# Side-chain requirements of a nanobody directed at a DUF971 protein

The target is a DUF971 domain-containing protein from Balneolaceae, and the sequence used may represent a single domain of it.

Target sequence: MEPSTTPAGLEIDNENQKMLIEWGDGHLSVYPLYGLRKNCPCVVCRGGHSQMNKFEPEAFFEKDPARMEITSVKQIGNHALQITWHDGHDTGMYRWSTLRELDPENHKELDQ

The site lies mainly on β-strands, where the hydrophobic L20, L28 and V30 sit among E11, D13, K18, E22, G26 and H27. Loops contribute N16, D25 and D111, while E105 and K108 are helical. The binder is a nanobody (VHH), numbered sequentially along its chain.

Starting sequence: DVQLQASGGGSVQAGGSLRLSCVASQNIFSDDPMGWYRQVPGSQRERVALIYDSLTIYAGSVEGRFTISRDNAKNSIYLQMNNLKPEDSAVYYCRAQKGRTYWGQGTQVTVSS

Structure prediction before any mutation:
Amino acid sequence: MEPSTTPAGLEIDNENQKMLIEWGDGHLSVYPLYGLRKNCPCVVCRGGHSQMNKFEPEAFFEKDPARMEITSVKQIGNHALQITWHDGHDTGMYRWSTLRELDPENHKELDQ
Amino acid sequence: DVQLQASGGGSVQAGGSLRLSCVASQNIFSDDPMGWYRQVPGSQRERVALIYDSLTIYAGSVEGRFTISRDNAKNSIYLQMNNLKPEDSAVYYCRAQKGRTYWGQGTQVTVSS
Repeated sequence: MEPSTTPAGLEIDNENQKMLIEWGDGHLSVYPLYGLRKNCPCVVCRGGHSQMNKFEPEAFFEKDPARMEITSVKQIGNHALQITWHDGHDTGMYRWSTLRELDPENHKELDQ
Repeated sequence: DVQLQASGGGSVQAGGSLRLSCVASQNIFSDDPMGWYRQVPGSQRERVALIYDSLTIYAGSVEGRFTISRDNAKNSIYLQMNNLKPEDSAVYYCRAQKGRTYWGQGTQVTVSS
């Protein structure tokens, strides 16, 4: 059975530095905000067009990460989430499928 | 597979307190989400409380009255329920997510007016 990429709920907790997504299949994904910022999908953050799908899920396991603040989110159609960060950065469109693949639970081997 | 055993339900008068416990059969770590859900017959199961690391989330109807906590040494979570109301009457289920979702069999809470 393929993991759901249909969001059913979204919680942002700047105090605890987490974003939580509940998916249509009941799965819960919890994302440290630092990792979301370091995995912003925009071309500038990826480092060029040839790097657009090269993500760094190890950032979700950073020890003592810098604090990141989300000021707003906007759903883009049915397929993506736009995140606006406290510094005004808002150029990344996080596809739900990308967020599901980046779920830190899928990458626990990187927690060293 | 993780097996979950919930306990601590019972009957209590409105305004009273109960404490639910849920013990997991395998190690559940702080980064494995756990929570309490409740269901009355004929309704959808609803999330009451969630705990993940230091993050706790409560349904609005229970905020300020219920407290979820975790004891990793005992592979357990708890739900302290204070100032209970008749609308809190339901079967309460604990849930764990460790790769997959696991549910306990539930414990009945009945609050009399």

All structures and binding outcomes here come from computation rather than experiment. Each variant is made from, and compared with, the best design so far, termed the reference. Mutated positions always belong to the binder.

## S54→K

The predicted binding call for S54→K, in CDR2, is a loss. Serine hydrogen-bonds to target N16, whereas the longer lysine only grazes it. Binder L55 gains contact with target L20, but binder R95 loses its packing against target L28, and binder Q97 its hydrogen bond to target E105. The cost may therefore arise partly away from the mutation.

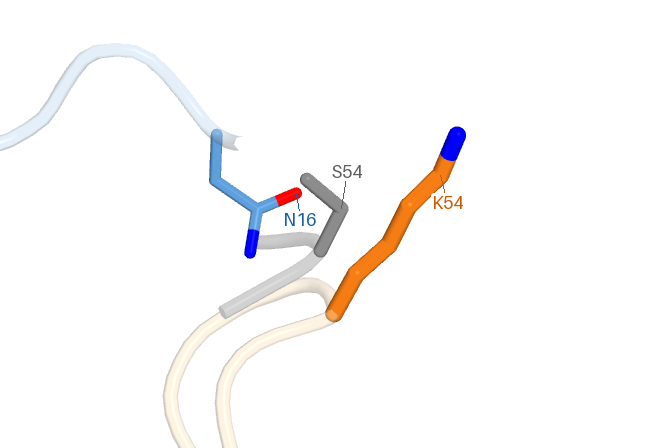
S54→K beside target N16, with the old side chain in gray, the new in orange and target residues in blue. In every panel, a dashed line is a polar contact in that particular model; some don't hold up in repeat predictions, and the text doesn't count them.

## D32→N

D32→N, in CDR1, renders the binder less potent in its predicted binding. The salt bridge to target K108 becomes a hydrogen bond. Since the two side chains are nearly the same shape, the negative charge is probably what matters.

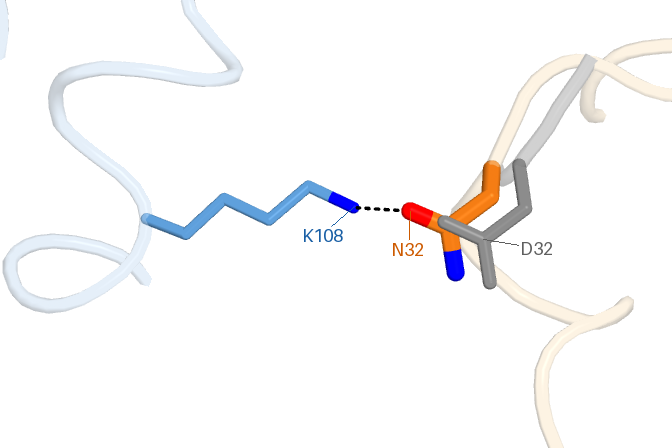
D32→N with target K108.

## L55→N/Q97→L

Set against the reference, L55→N/Q97→L is predicted to bind far more weakly. In the reference, L55 of CDR2 rests against target D13. Q97 of CDR3 hydrogen-bonds to target H27, E105 and the L28 backbone, and lies against H27 and L28. Leucine cannot make those side-chain hydrogen bonds, but the variant cannot be placed reliably and the mutations' effects are inseparable.

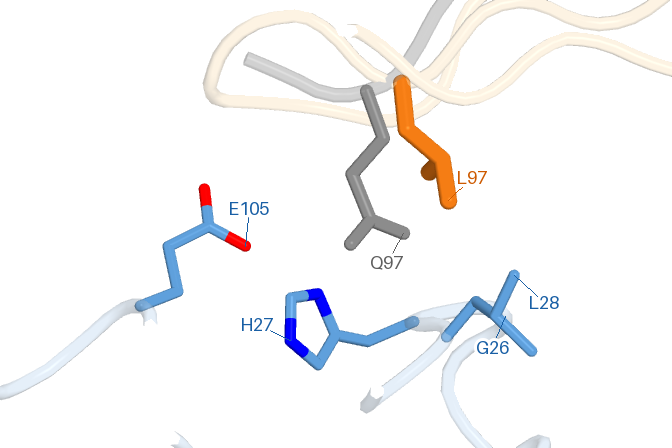
Q97→L with target G26, H27, L28 and E105.

## I57→L/G99→D

With the reference as baseline, I57→L/G99→D sharply lowers predicted affinity. I57 of CDR2 originally touches target E11, and the backbone of G99 in CDR3 hydrogen-bonds to target E105. No dependable binding mode emerges for the variant. Aspartate could repel E105 or strain a loop suited to glycine, although the pair does not isolate either mutation.

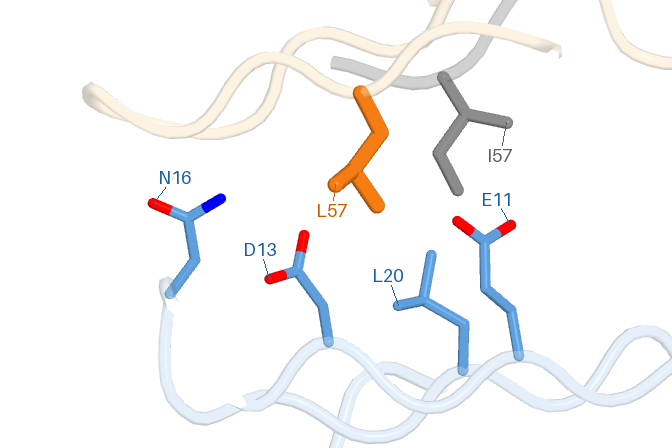
I57→L with target E11, D13, N16 and L20.

## Q97→T

The Q97→T variant's modelled grip on the target is much looser than before, and its position is uncertain. Threonine is polar but short, and plausibly cannot span target H27, L28 and E105 as glutamine does.

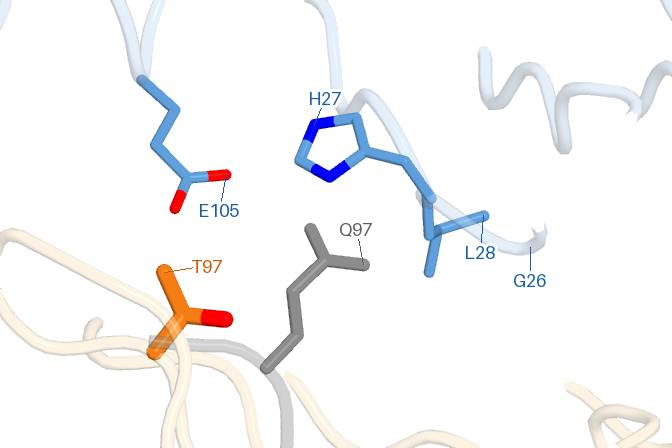
Q97→T with target G26, H27, L28 and E105.

## Q97→F

For Q97→F, the computed call is a large loss, again without a trustworthy complex. Phenylalanine offers surface for packing against target H27 and L28, but replaces the hydrogen-bonding amide with a bulky, nonpolar ring.

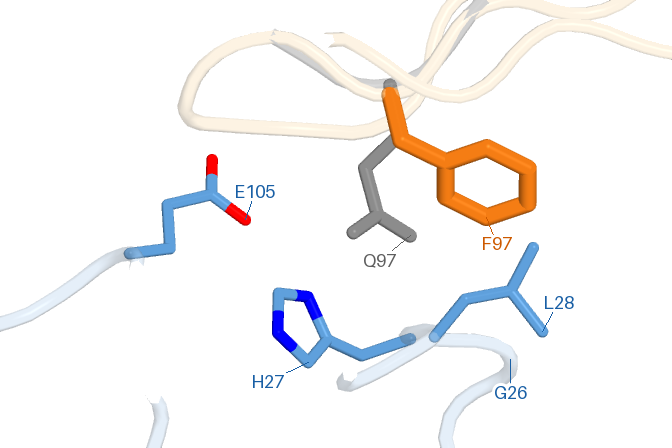
Q97→F, laid onto the earlier design's pose, with target G26, H27, L28 and E105.

## Q97→H

Q97→H is predicted to make the binder far less potent, and its placement is also unresolved. Histidine can donate and accept hydrogen bonds, so polarity alone appears insufficient. Together, the substitutions suggest that this position needs the reach and geometry of glutamine's amide.

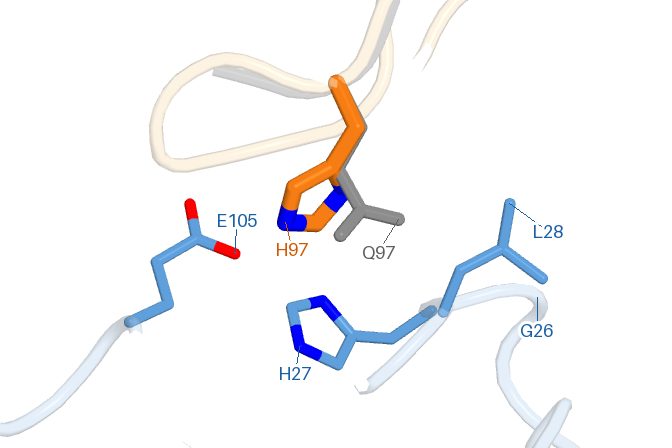
Q97→H, laid onto the earlier design's pose, with target G26, H27, L28 and E105.

## L55→M

Compared with the reference, L55→M is predicted to bind far more tightly. Leucine touches target D13, while methionine also reaches N16, K18 and L20. Its flexible, unbranched chain probably fits along the nonpolar parts of these residues better than branched leucine. This variant becomes the reference.

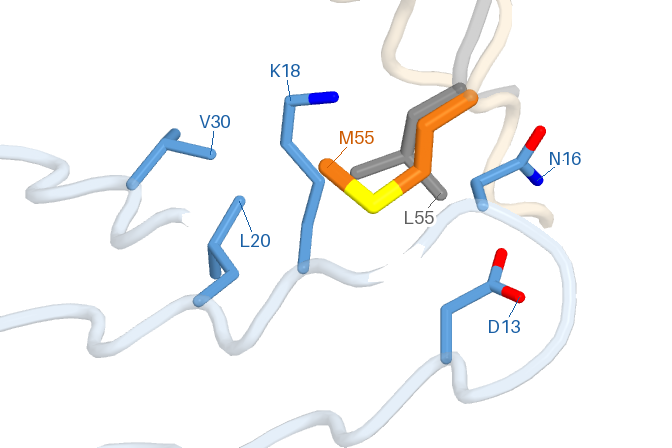
L55→M with target D13, N16, K18, L20 and V30.

## D53→E/S54→T

From that baseline, the CDR2 pair D53→E/S54→T raises predicted affinity. Binder D53 forms a salt bridge with target K18 in the reference, and the longer glutamate preserves it. Binder S54 now only brushes target N16, and threonine restores the hydrogen bond. Either change could account for the gain, and both are carried forward.

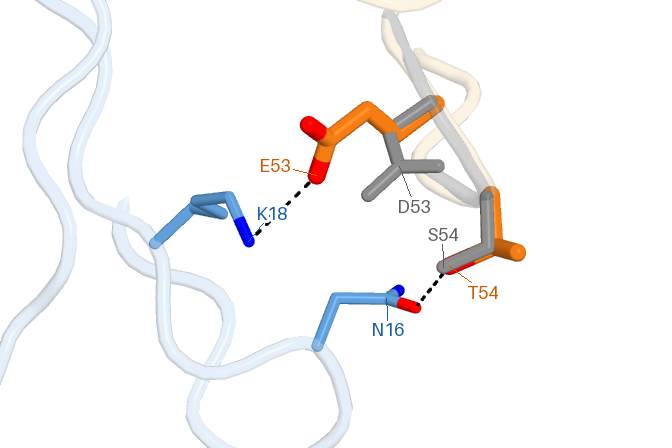
D53→E/S54→T with target N16 and K18.

## S30→D/T54→K

The predicted grip of S30→D/T54→K is about as tight as before. Position 30, in CDR1, has no persistent target contact with either residue. Lysine again gives up the hydrogen bond to target N16, and binder D31 loses its salt bridge to target K108. The contacts do not explain why these losses are tolerated, but neither bond appears indispensable here. The reference is unchanged.

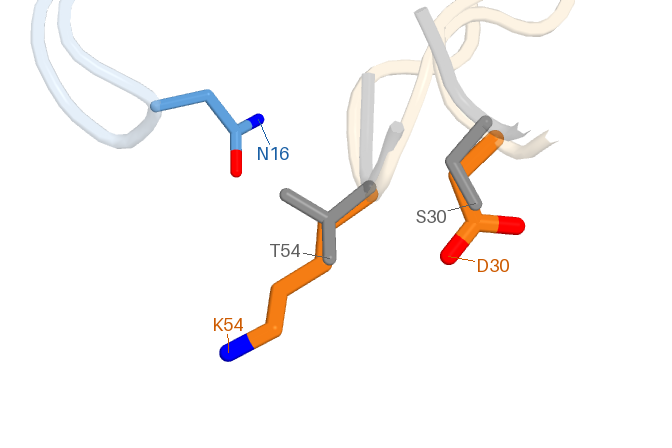
S30→D/T54→K, with target N16 shown.

## Y52→F

The computed call for Y52→F, in CDR2, is essentially no change. Both rings lie against target K18 and V30, suggesting that the tyrosine hydroxyl contributes little. Tyrosine is retained.

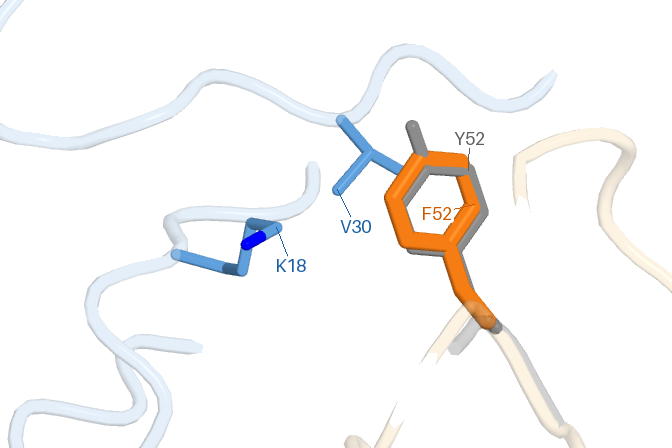
Y52→F with target K18 and V30.

## R95→Q

R95→Q, in CDR3, leaves the binder far less potent in the prediction. Arginine hydrogen-bonds to the backbone of target G26 and leans against L28, whereas glutamine makes no lasting contact. Binder P33 picks up contact with target L28, and binder D31 loses its bridge to target K108. The shorter, neutral side chain probably cannot reach the backbone that arginine engages.

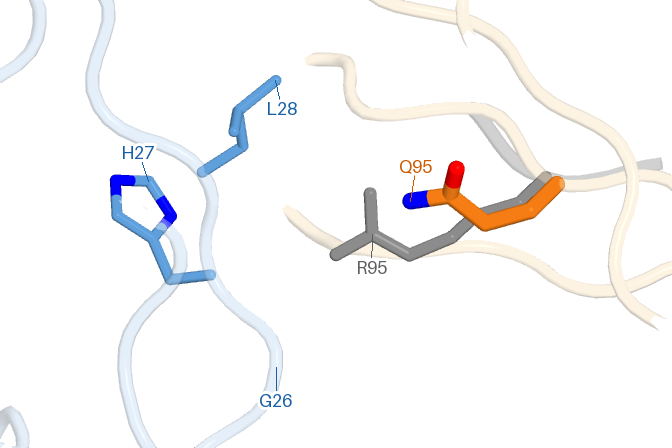
R95→Q with target G26, H27 and L28.

## T101→I

Against the reference, T101→I in CDR3 is expected to bind more tightly. Threonine has no stable contact, but isoleucine settles against target G26, and binder Q97 recovers its hydrogen bond to target H27. Glycine leaves its backbone exposed, which a larger nonpolar side chain may usefully cover. This variant is the new reference.

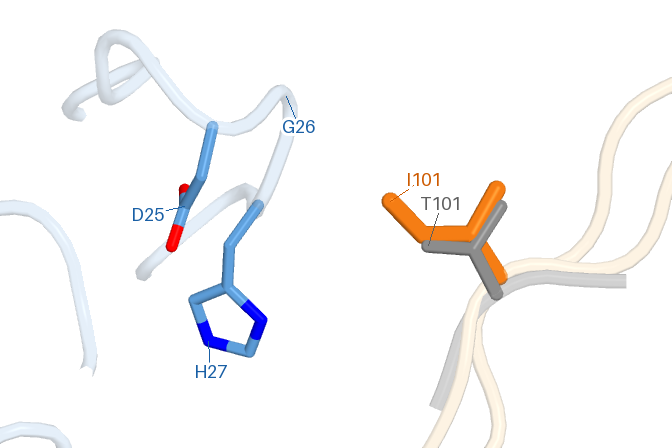
T101→I with target D25, G26 and H27.

## Y52→M

Relative to this baseline, Y52→M greatly lowers predicted affinity. Methionine still touches target K18 and V30, and a potentially repulsive approach between binder D31 and target D111 disappears, so the contacts do not account for the loss. Given that phenylalanine is tolerated, a flat, rigid ring may be the requirement.

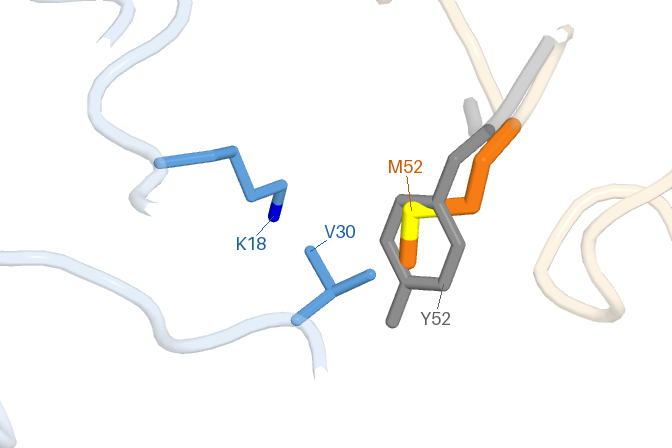
Y52→M with target K18 and V30.

## L50→F

With L50→F, in CDR2, the modelled grip is neither appreciably tighter nor looser. Leucine contacts target L28, and phenylalanine extends to L20 as well. This hydrophobic patch seems to accept the larger residue without rewarding it, and leucine stays.

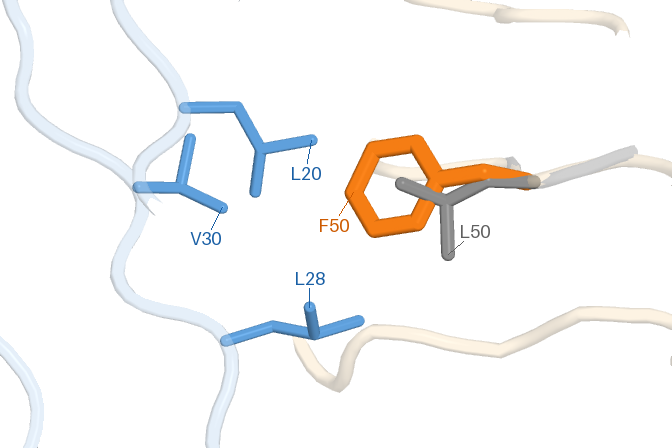
L50→F with target L20, L28 and V30.

## L50→F/Y52→R

The predicted call for L50→F/Y52→R is a large loss, with no reliable arrangement to show whether the contacts with target L28, K18 and V30 survive. Because L50→F alone is neutral, arginine is implicated, at least alongside F50. It removes the aromatic ring and would put positive charge near target K18 and hydrophobic V30.

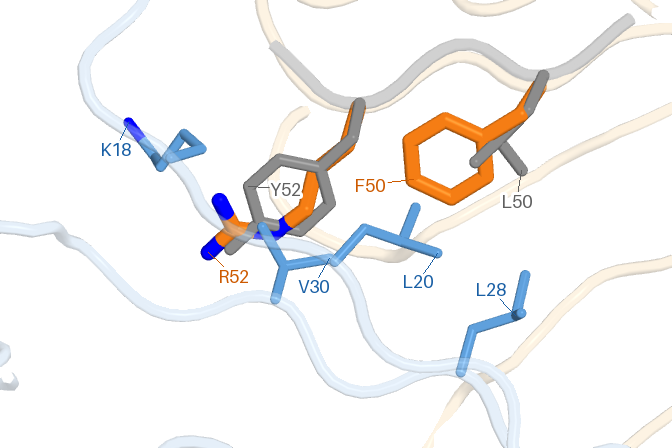
L50→F/Y52→R with target K18, L20, L28 and V30.

## I57→L

I57→L alone leaves predicted potency about the same. Both isomers touch target E11, so the branching appears unimportant, and isoleucine is kept. This points to G99→D in the earlier paired loss, although the reference has since changed and that mutation is never tested alone.

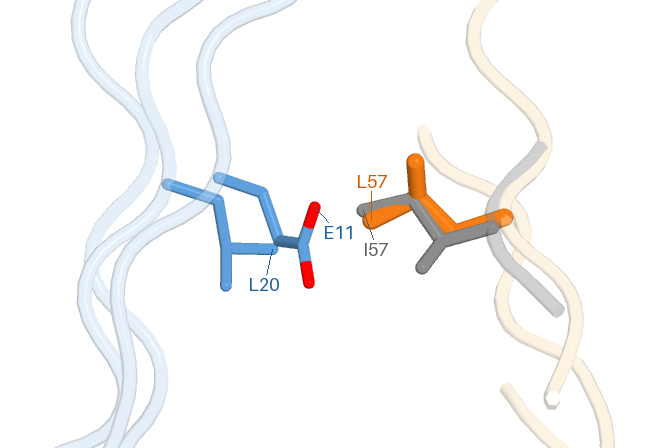
I57→L with target E11 and L20.

## The resulting design

The best design carries D53→E/S54→T/L55→M/T101→I. It is predicted to bind far more tightly than the starting nanobody, with a confidently modelled interface.

Final sequence: DVQLQASGGGSVQAGGSLRLSCVASQNIFSDDPMGWYRQVPGSQRERVALIYETMTIYAGSVEGRFTISRDNAKNSIYLQMNNLKPEDSAVYYCRAQKGRIYWGQGTQVTVSS

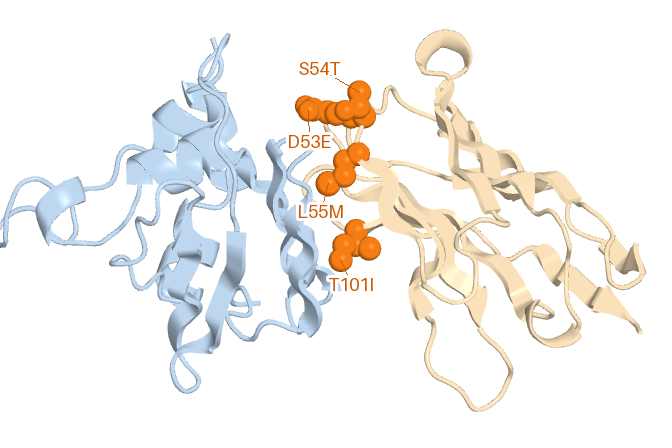
The whole final complex, with the target in pale blue, the binder in pale orange and side chains that differ from the start as orange spheres.

## What the target asks of a binder

In CDR3, the predictions favor long polar side chains at the target's G26–L28 segment: arginine at 95 for the G26 backbone, and glutamine at 97 for H27, L28 and E105. Nonpolar isoleucine at 101 adds to this region, and glycine is the cautious choice at 99.

In CDR2, they favor methionine at 55 across target D13, N16, K18 and L20, and an aromatic ring at 52 against K18 and V30. Glutamate at 53 and threonine at 54 are favored as a pair, facing target K18 and N16. Position 50 accepts leucine or phenylalanine, and 57 accepts isoleucine or leucine. In CDR1, position 32 is best kept acidic opposite target K108. Framework R47 forms a salt bridge with target E22, but its importance is untested.

The predictions argue against replacing Q97, shortening R95 to glutamine, neutralizing D32 or removing the ring at 52. Lysine at 54 brings no predicted benefit, and an acid at 99, near target E105, remains suspect.